Scientist: The surface this minibinder covers on a Bacteroidota RNA polymerase sigma-70 factor is helical and largely hydrophobic, with several basic side chains.

The target is: MSCNISDIVADETLFQEIQRGDEKAFDVLFLKYYPSLCAYAQRFVEYDDGQEIVQDVMVWLWENREMHTFEISPKSYLFKAVKNRCLTLISRNEIKQKIINTLYDNQQLEYEDPDFYIVEELSRKIEEALQRLPDSYREAFELNRFQHMTYGEIATCLEVSSKTVDYRIQQALKLLRVELKDYLPILLAIL

The starting binder is: SYDDFLASIFYFFFDIMVVRDENGNAVPRPSEDDGDDEYRFIVEQFARKMRRWLRRYEARKRQ

Folding the sequences together gives this model.
């Protein structure tokens, strides 16, 4: 799709008017892009899911209209947001189904709620992620979060500076986020 | 109990995924990958649903 300068200016103007709370500008942008965004979403997900995702993207844009998105055209933003949500939906469904199938194969009892077993699997994944942390990062993190020690107390206990404690905890958080982020959609499905 | 177990998992994920800004609002911790907007959306939805669930959980614990 080629884009001329008048199209670029018109979209940026609409986006600015939306940021100022202009509902008409939002309706114009919605009508302009909804059909093409839905068609795009169908490359990844089924029609009904795609429509829901596109609607959610547009609602999110309106509700967060005061957020400034630097240097991204409204068109590029919308298509990227739709694609990313489609890919997240695909990943969430695949992970949830694998967990449910594993639990079903291993359990024949009358225990009632498959979500219970998903929560147990998440607990195991959390433990595995903690065990994969470098020892010094895990130690500082566990002292702070599970033993409720302040950074100063940990620094004294471990004989390091408070800056080192902060560094270790921030690194632990970063590594845990990377390892566990793909389970967040599963938590949303349980909630 | 199961609710307590579930609460601990929600608290753990909230702790690693969310930070409070200067106004006390829960915002996602920074991420630098290509999916920043989608990740932010998922984290914000998690924080909202978790708060609703926790209100009900706390109400159930009060007898």
């Amino acid at each position: 799709m080629s884009c001329n300068i008048s199209d670029i200016v018109a979209d940026e103007t609409l986006f600015q008017e939306i940021q100022r709370g202009d509902e008409k500008a939002f309706d114009v942008l919605f009508l302009k892009y909804y059909p093409s965004l839905c068609a795009y979403a169908q490359r990844f997900v089924e029609y009904d899911d795609g429509q829901e995702i596109v609607q959610d993207v547009m609602v999110w844009l309106w509700e967060n209209r005061e957020m400034h998105t630097f240097e991204i055209s409204p068109k590029s933003y919308l298509f990227k947001a739709v694609k990313n949500r489609c890919l997240t939906l695909i990943s969430r469904n695949e992970i949830k189904q694998k967990i449910i199938n594993t639990l079903y194969d291993n359990q024949q009892l009358e225990y009632e709620d498959p979500d219970f077993y998903i929560v147990e699997e998440l607990s195991r994944k959390i433990e595995e992620a903690l065990q994969r942390l470098p020892d010094s990062y895990r130690e500082a993190f566990e002292l702070n979060r599970f033993q409720h020690m302040t950074y100063g107390e940990i620094a004294t206990c471990l004989e390091v500076s408070s800056k080192t404690v902060d560094y270790r905890i921030q690194q632990a958080l970063k590594l845990l986020r990377v390892e566990l982020k793909d389970y967040l959609p599963i938590l949303l499905a349980i909630l | 109990s199961y609710d307590d177990f579930l609460a601990s998992i929600f608290y753990f994920f909230f702790d690693i995924m969310v930070v409070r800004d200067e106004n006390g609002n829960a915002v996602p911790r920074p991420s630098e990958d290509d999916g920043d907007d989608e990740y932010r959306f998922i984290v914000e939805q998690f924080a909202r649903k978790m708060r609703r669930w926790l209100r009900r959980y706390e109400a159930r614990k009060r007898q």

How are the variants judged?

Colleague: All structures and outcomes come from computed models, not from measurements. Each variant alters the binder and is compared with the current lead, initially the starting design.

Scientist: What does p.Phe10Ile/p.Phe12Leu/p.Asp37Asn do? In the binder's first helix, Phe10 touches target Leu187 and Leu191, and Phe12 meets target Ile126, Phe141 and Leu180. Asp37, in its second helix, has no steady partner.

Colleague: It is predicted to be deleterious. Ile10 loses target Leu187, Leu12 loses target Leu180, and Asn37 stays unengaged. The smaller side chains probably fill this surface less well.

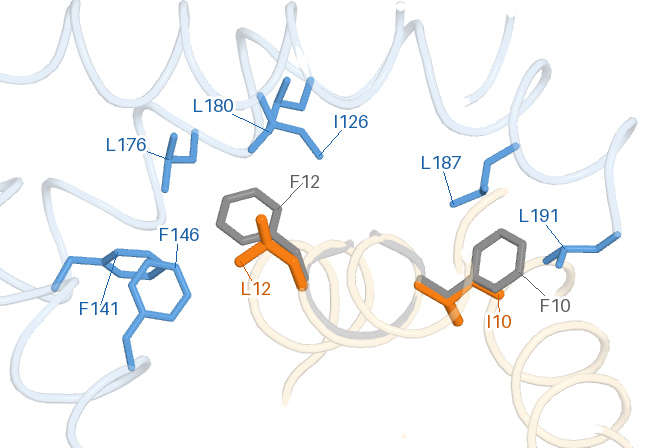
Binder p.Phe10Ile/p.Phe12Leu is shown with old side chains gray, new ones orange, and target Ile126, Phe141, Leu187 and Leu191 blue. These views use one predicted model apiece and draw its polar contacts as dashes; some don't hold up in repeat predictions, and the text doesn't count them.

Scientist: And p.Met17Phe/p.Ile42Lys? Binder Met17, in the first helix, lies against target Arg177, Lys181 and Leu184, and binder Ile42, in the second, shares Leu184.

Colleague: This pair is predicted to improve binding and becomes the current lead. Both positions keep their partners, while Phe17 adds target Leu180 and Lys42 adds target Leu188. The ring may fit more snugly than methionine, though neither substitution can be credited alone.

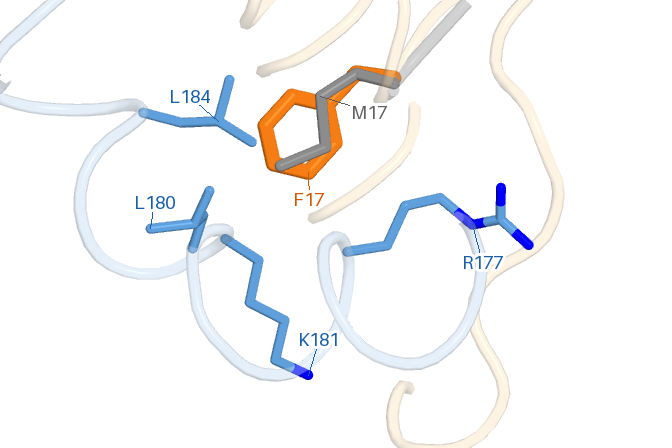
Binder p.Met17Phe appears with target Arg177, Leu180, Lys181 and Leu184, the old binder overlaid on the new pose.

Scientist: What about p.Phe13Ile/p.Lys49Arg? Binder Phe13 sits among target Ile126, Leu180, Tyr183 and Leu187. Lys49 touches target Leu191 and hydrogen-bonds to the target's Leu188 backbone.

Colleague: The prediction is impaired binding. Arg49 keeps the hydrogen bond, but Ile13 loses target Leu180 and Tyr183, making the missing ring the likelier cause.

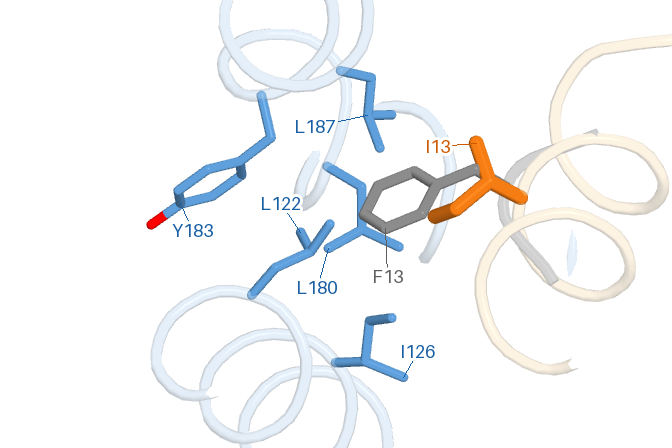
Binder p.Phe13Ile is shown with target Ile126, Leu180, Tyr183 and Leu187.

Scientist: And p.Phe12Leu/p.Phe46Tyr? Binder Phe12 now meets target Ile126, Phe141 and Phe146, while Phe46 covers target Leu184, Leu187 and Leu191.

Colleague: That is predicted to be deleterious. Leu12 loses target Phe146, and Tyr46 adds target Leu188. Either reduced aromatic packing or a hydroxyl among leucines could be responsible.

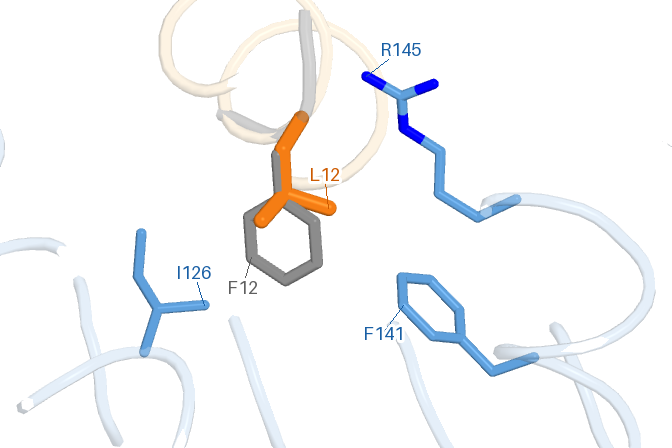
Binder p.Phe12Leu appears with target Ile126, Phe141 and Arg145, the old binder overlaid on the new pose.

Scientist: How does p.Phe17Thr/p.Pro30Ile fare? Binder Phe17 contacts target Arg177, Leu180, Lys181 and Leu184, and Pro30, in the binder's loop, only grazes that arginine.

Colleague: It is predicted to be strongly deleterious. The binder cannot be placed reliably, so its new contacts are unknown. Threonine may leave a gap, and removing proline may loosen the loop.

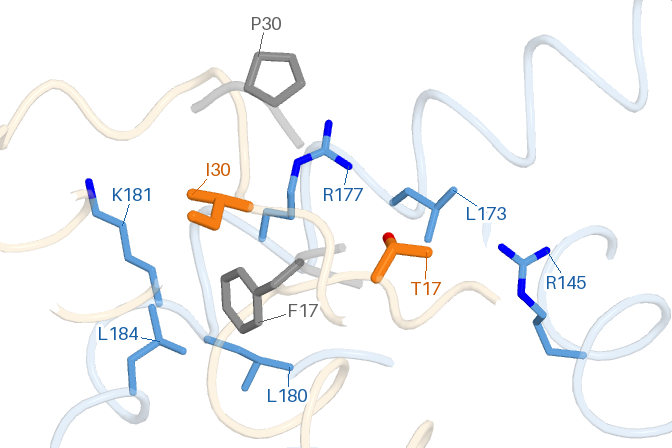
Binder p.Phe17Thr/p.Pro30Ile is overlaid on the earlier pose, with target Arg177, Leu180, Lys181 and Leu184.

Scientist: And p.Phe12Ile/p.Ile16Val? Binder Phe12 touches target Ile126, Phe141 and Phe146, while Ile16, a turn along, touches target Leu176 and Arg177.

Colleague: The predicted effect is neutral, so the current lead stays. Ile12 loses target Phe141, while Val16 keeps both partners and gains a backbone hydrogen bond to target Arg177. A loss and a gain may cancel.

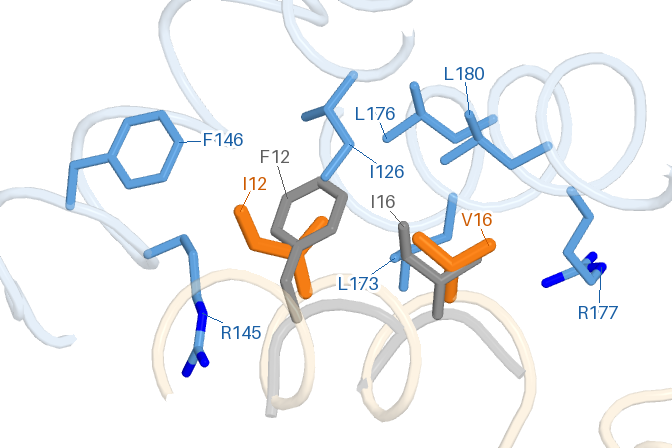
Binder p.Phe12Ile/p.Ile16Val is shown with target Ile126, Phe146, Leu176 and Arg177.

Scientist: What happens with p.Leu6Ala/p.Phe13Met/p.Phe46Asn? Binder Leu6 touches target Val119, Phe13 occupies the patch around target Leu180, and Phe46 covers target Leu184, Leu187 and Leu191.

Colleague: Binding is predicted to be severely impaired, and no dependable arrangement emerges. Removing hydrophobic bulk from both helices is a plausible cause, but the individual effects cannot be separated.

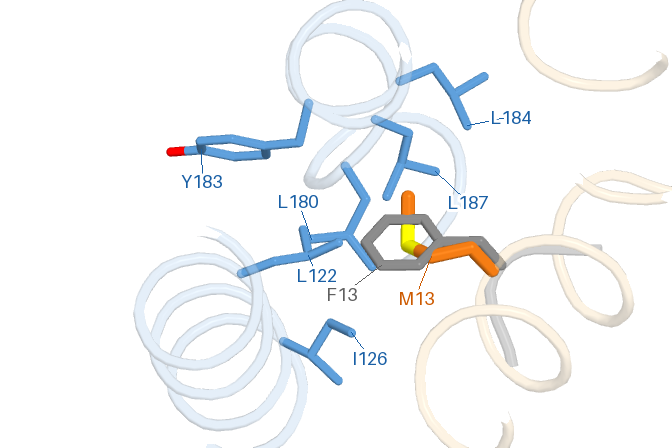
Binder p.Phe13Met is shown with target Ile126, Leu180, Tyr183 and Leu187.

Scientist: What of p.Phe12Val/p.Phe17Tyr? The first ring meets target Ile126, Phe141 and Phe146, the second target Arg177, Leu180, Lys181 and Leu184.

Colleague: This variant is predicted to be deleterious. Val12 loses target Phe141. Tyr17 hydrogen-bonds to the target's Leu180 backbone but leaves Arg177 and Lys181, so the new bond apparently cannot offset the lost packing.

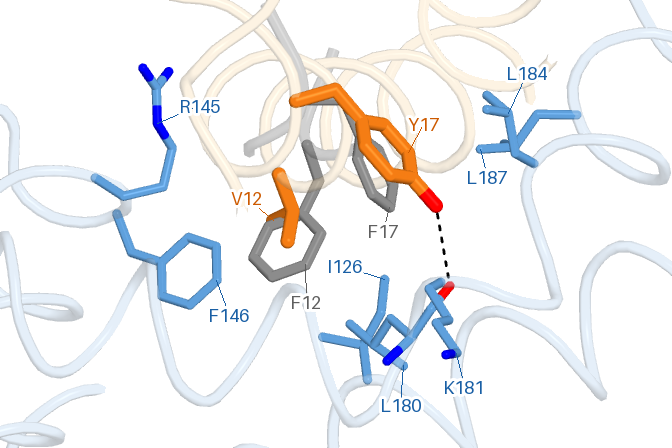
Binder p.Phe12Val/p.Phe17Tyr is shown with target Ile126, Phe146, Leu180 and Leu184.

Scientist: And p.Ile9Val/p.Ile16Val? Binder Ile9 rests on target Val119, Leu122, Ser123 and Ile126, and binder Ile16 on target Leu176 and Arg177.

Colleague: Together they are predicted to be beneficial, and both carry forward. Val9 keeps only target Val119 and Ser123, Val16 retains its partners, and binder Phe10 gains target Val119. The contacts don't clearly explain the benefit, though trimming may let neighbouring rings settle closer.

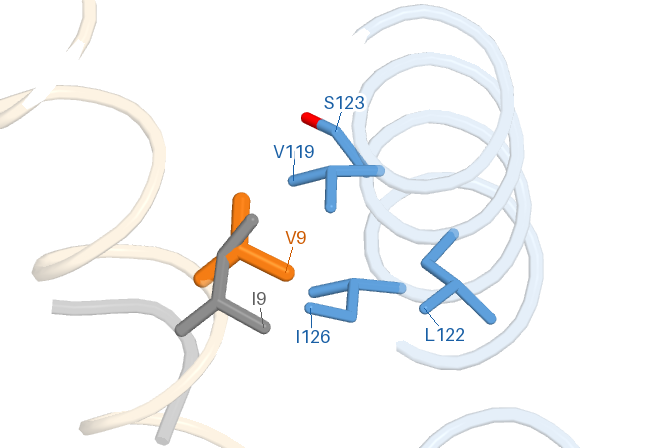
Binder p.Ile9Val is shown with target Val119, Leu122, Ser123 and Ile126.

Scientist: How about p.Phe5Leu/p.Phe12Ile? Binder Phe5 spans target Phe116, Val119, Glu120 and Ser123, and Phe12 now reaches target Ile126, Leu130, Phe141 and Phe146.

Colleague: The pair is predicted to impair binding. Leu5 loses target Glu120 and Ser123, and Ile12 loses target Leu130 and Phe141. Both seem to lack the rings' reach.

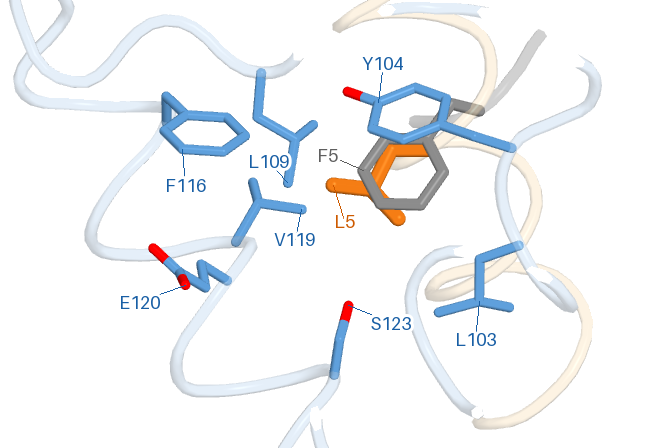
Binder p.Phe5Leu is shown with target Phe116, Val119, Glu120 and Ser123.

Scientist: And p.Phe13Leu/p.Glu32Tyr? Binder Phe13 contacts target Leu122, Ile126, Leu180, Tyr183 and Leu187, while Glu32, in the loop, forms a salt bridge with target Lys174.

Colleague: A strongly deleterious effect is predicted. Leu13 holds only target Leu187, and Tyr32 has no lasting contact. Lost central packing and lost charge pairing may both contribute.

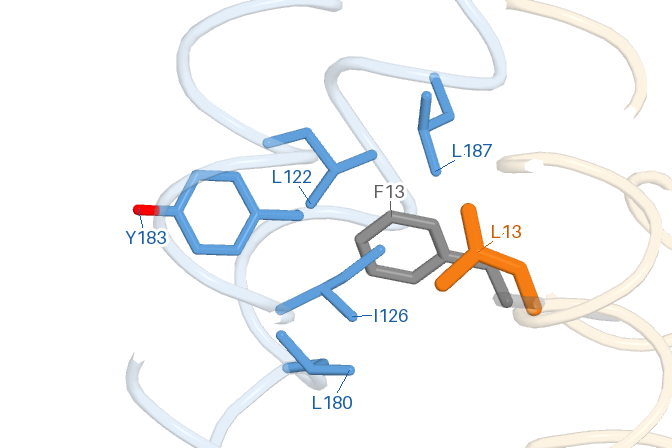
Binder p.Phe13Leu is shown with target Leu122, Ile126, Leu180, Tyr183 and Leu187.

Scientist: What does p.Asp37Pro/p.Lys42Ile/p.Arg51Asp do? Of these second-helix residues, only Lys42 steadily touches the target, at Leu184 and Leu188.

Colleague: It is predicted to improve binding and becomes the current lead. Pro37 meets target Trp60, the restored Ile42 adds target Pro185, and Asp51 stays unengaged. Binder Glu38 and Phe41 reach target Asn84 and Arg85, respectively. The wider footprint may explain the gain, but no single substitution can be credited.

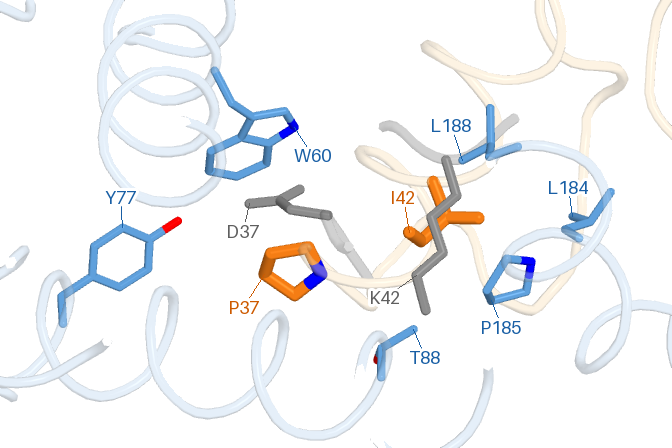
Binder p.Asp37Pro/p.Lys42Ile appears with target Trp60, Leu184, Pro185 and Leu188, the old binder overlaid on the new pose.

Scientist: And p.Val43Phe/p.Gln45Trp? Binder Val43 touches target Leu184, and Gln45 touches target Leu188.

Colleague: They are predicted to be deleterious together. Phe43 adds target Arg177 and Lys181, and Trp45 keeps its partner, but binder Pro37 leaves target Trp60. The extra bulk may shift the second helix.

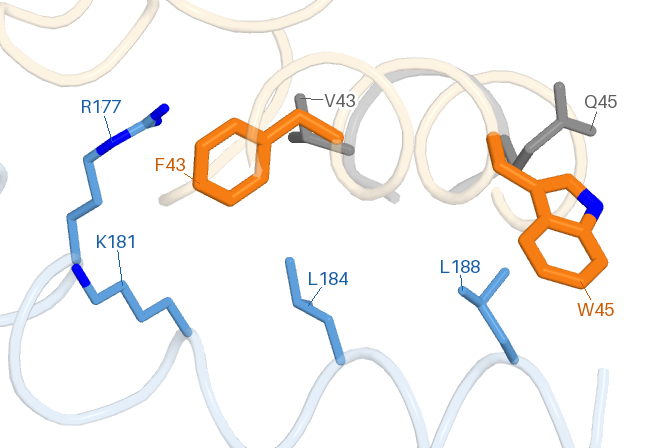
Binder p.Val43Phe/p.Gln45Trp is shown with target Arg177, Lys181, Leu184 and Leu188.

Scientist: What about p.Phe5Leu/p.Tyr39Leu? Binder Phe5 still spans target Phe116, Val119, Glu120 and Ser123, whereas Tyr39 just brushes target Arg177, Lys181 and Leu184.

Colleague: This is predicted to impair binding greatly. Leu5 loses target Ser123, Leu39 rests on target Lys181, and binder Phe10 and Phe13 shed some packing. These modest shifts don't explain so large an effect.

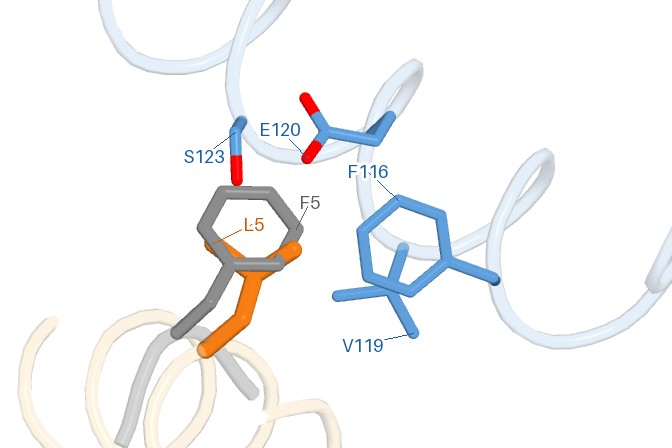
Binder p.Phe5Leu is shown with target Phe116, Val119, Glu120 and Ser123.

Scientist: And p.Phe5Leu/p.Phe10Leu? Binder Phe5 has those same partners, and Phe10 bridges target Val119, Leu187, Ile190 and Leu191.

Colleague: The predicted effect is deleterious. Leu5 loses target Phe116 and Ser123, and Leu10 loses target Val119 and Ile190. Leucine probably covers too little of these patches.

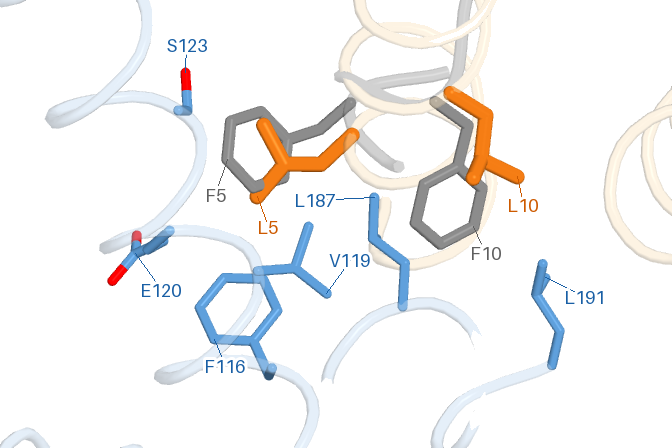
Binder p.Phe5Leu/p.Phe10Leu appears with target Phe116, Val119, Leu187 and Leu191, the old binder overlaid on the new pose.

Scientist: Which design ranks best overall?

Colleague: The one carrying p.Ile9Val/p.Ile16Val/p.Met17Phe/p.Asp37Pro/p.Arg51Asp is predicted to bind far better than the start, with a confidently modelled interface.

Its sequence is: SYDDFLASVFYFFFDVFVVRDENGNAVPRPSEDDGDPEYRFIVEQFARKMDRWLRRYEARKRQ

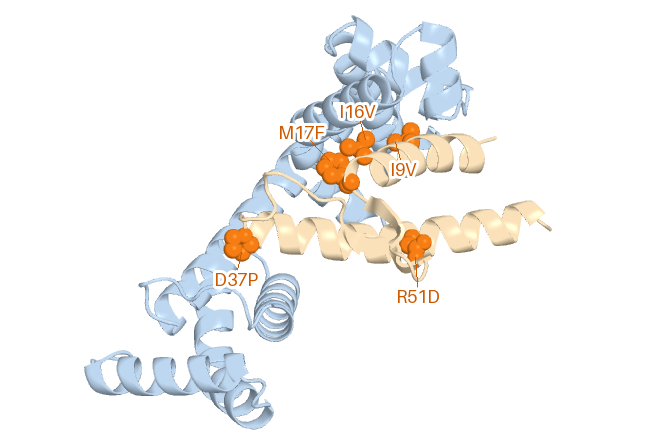
The whole final complex shows the target pale blue, the binder pale orange, and side chains differing from the start as orange spheres.

Scientist: So what does this target want from a binder?

Colleague: The predictions favor phenylalanines at binder positions 5, 10, 12, 13 and 17, spread across the hydrophobic surface around target Val119, Ile126, Leu180 and Leu187, with smaller valines at binder positions 9 and 16. In the favored second helix, Ile42 and Phe46 cover target leucines and Pro37 reaches target Trp60. Acidic binder residues Asp15, Glu32 and Asp33 pair with target Arg145, Lys174 and Lys181, respectively.

The predictions disfavor replacing the binder's rings with smaller side chains, especially at Phe13, although Ile12 is tolerated when it arrives together with Val16. They also disfavor polar groups at 17 or 46 and added bulk at 43 and 45. Because every variant combines substitutions, each preference remains an inference.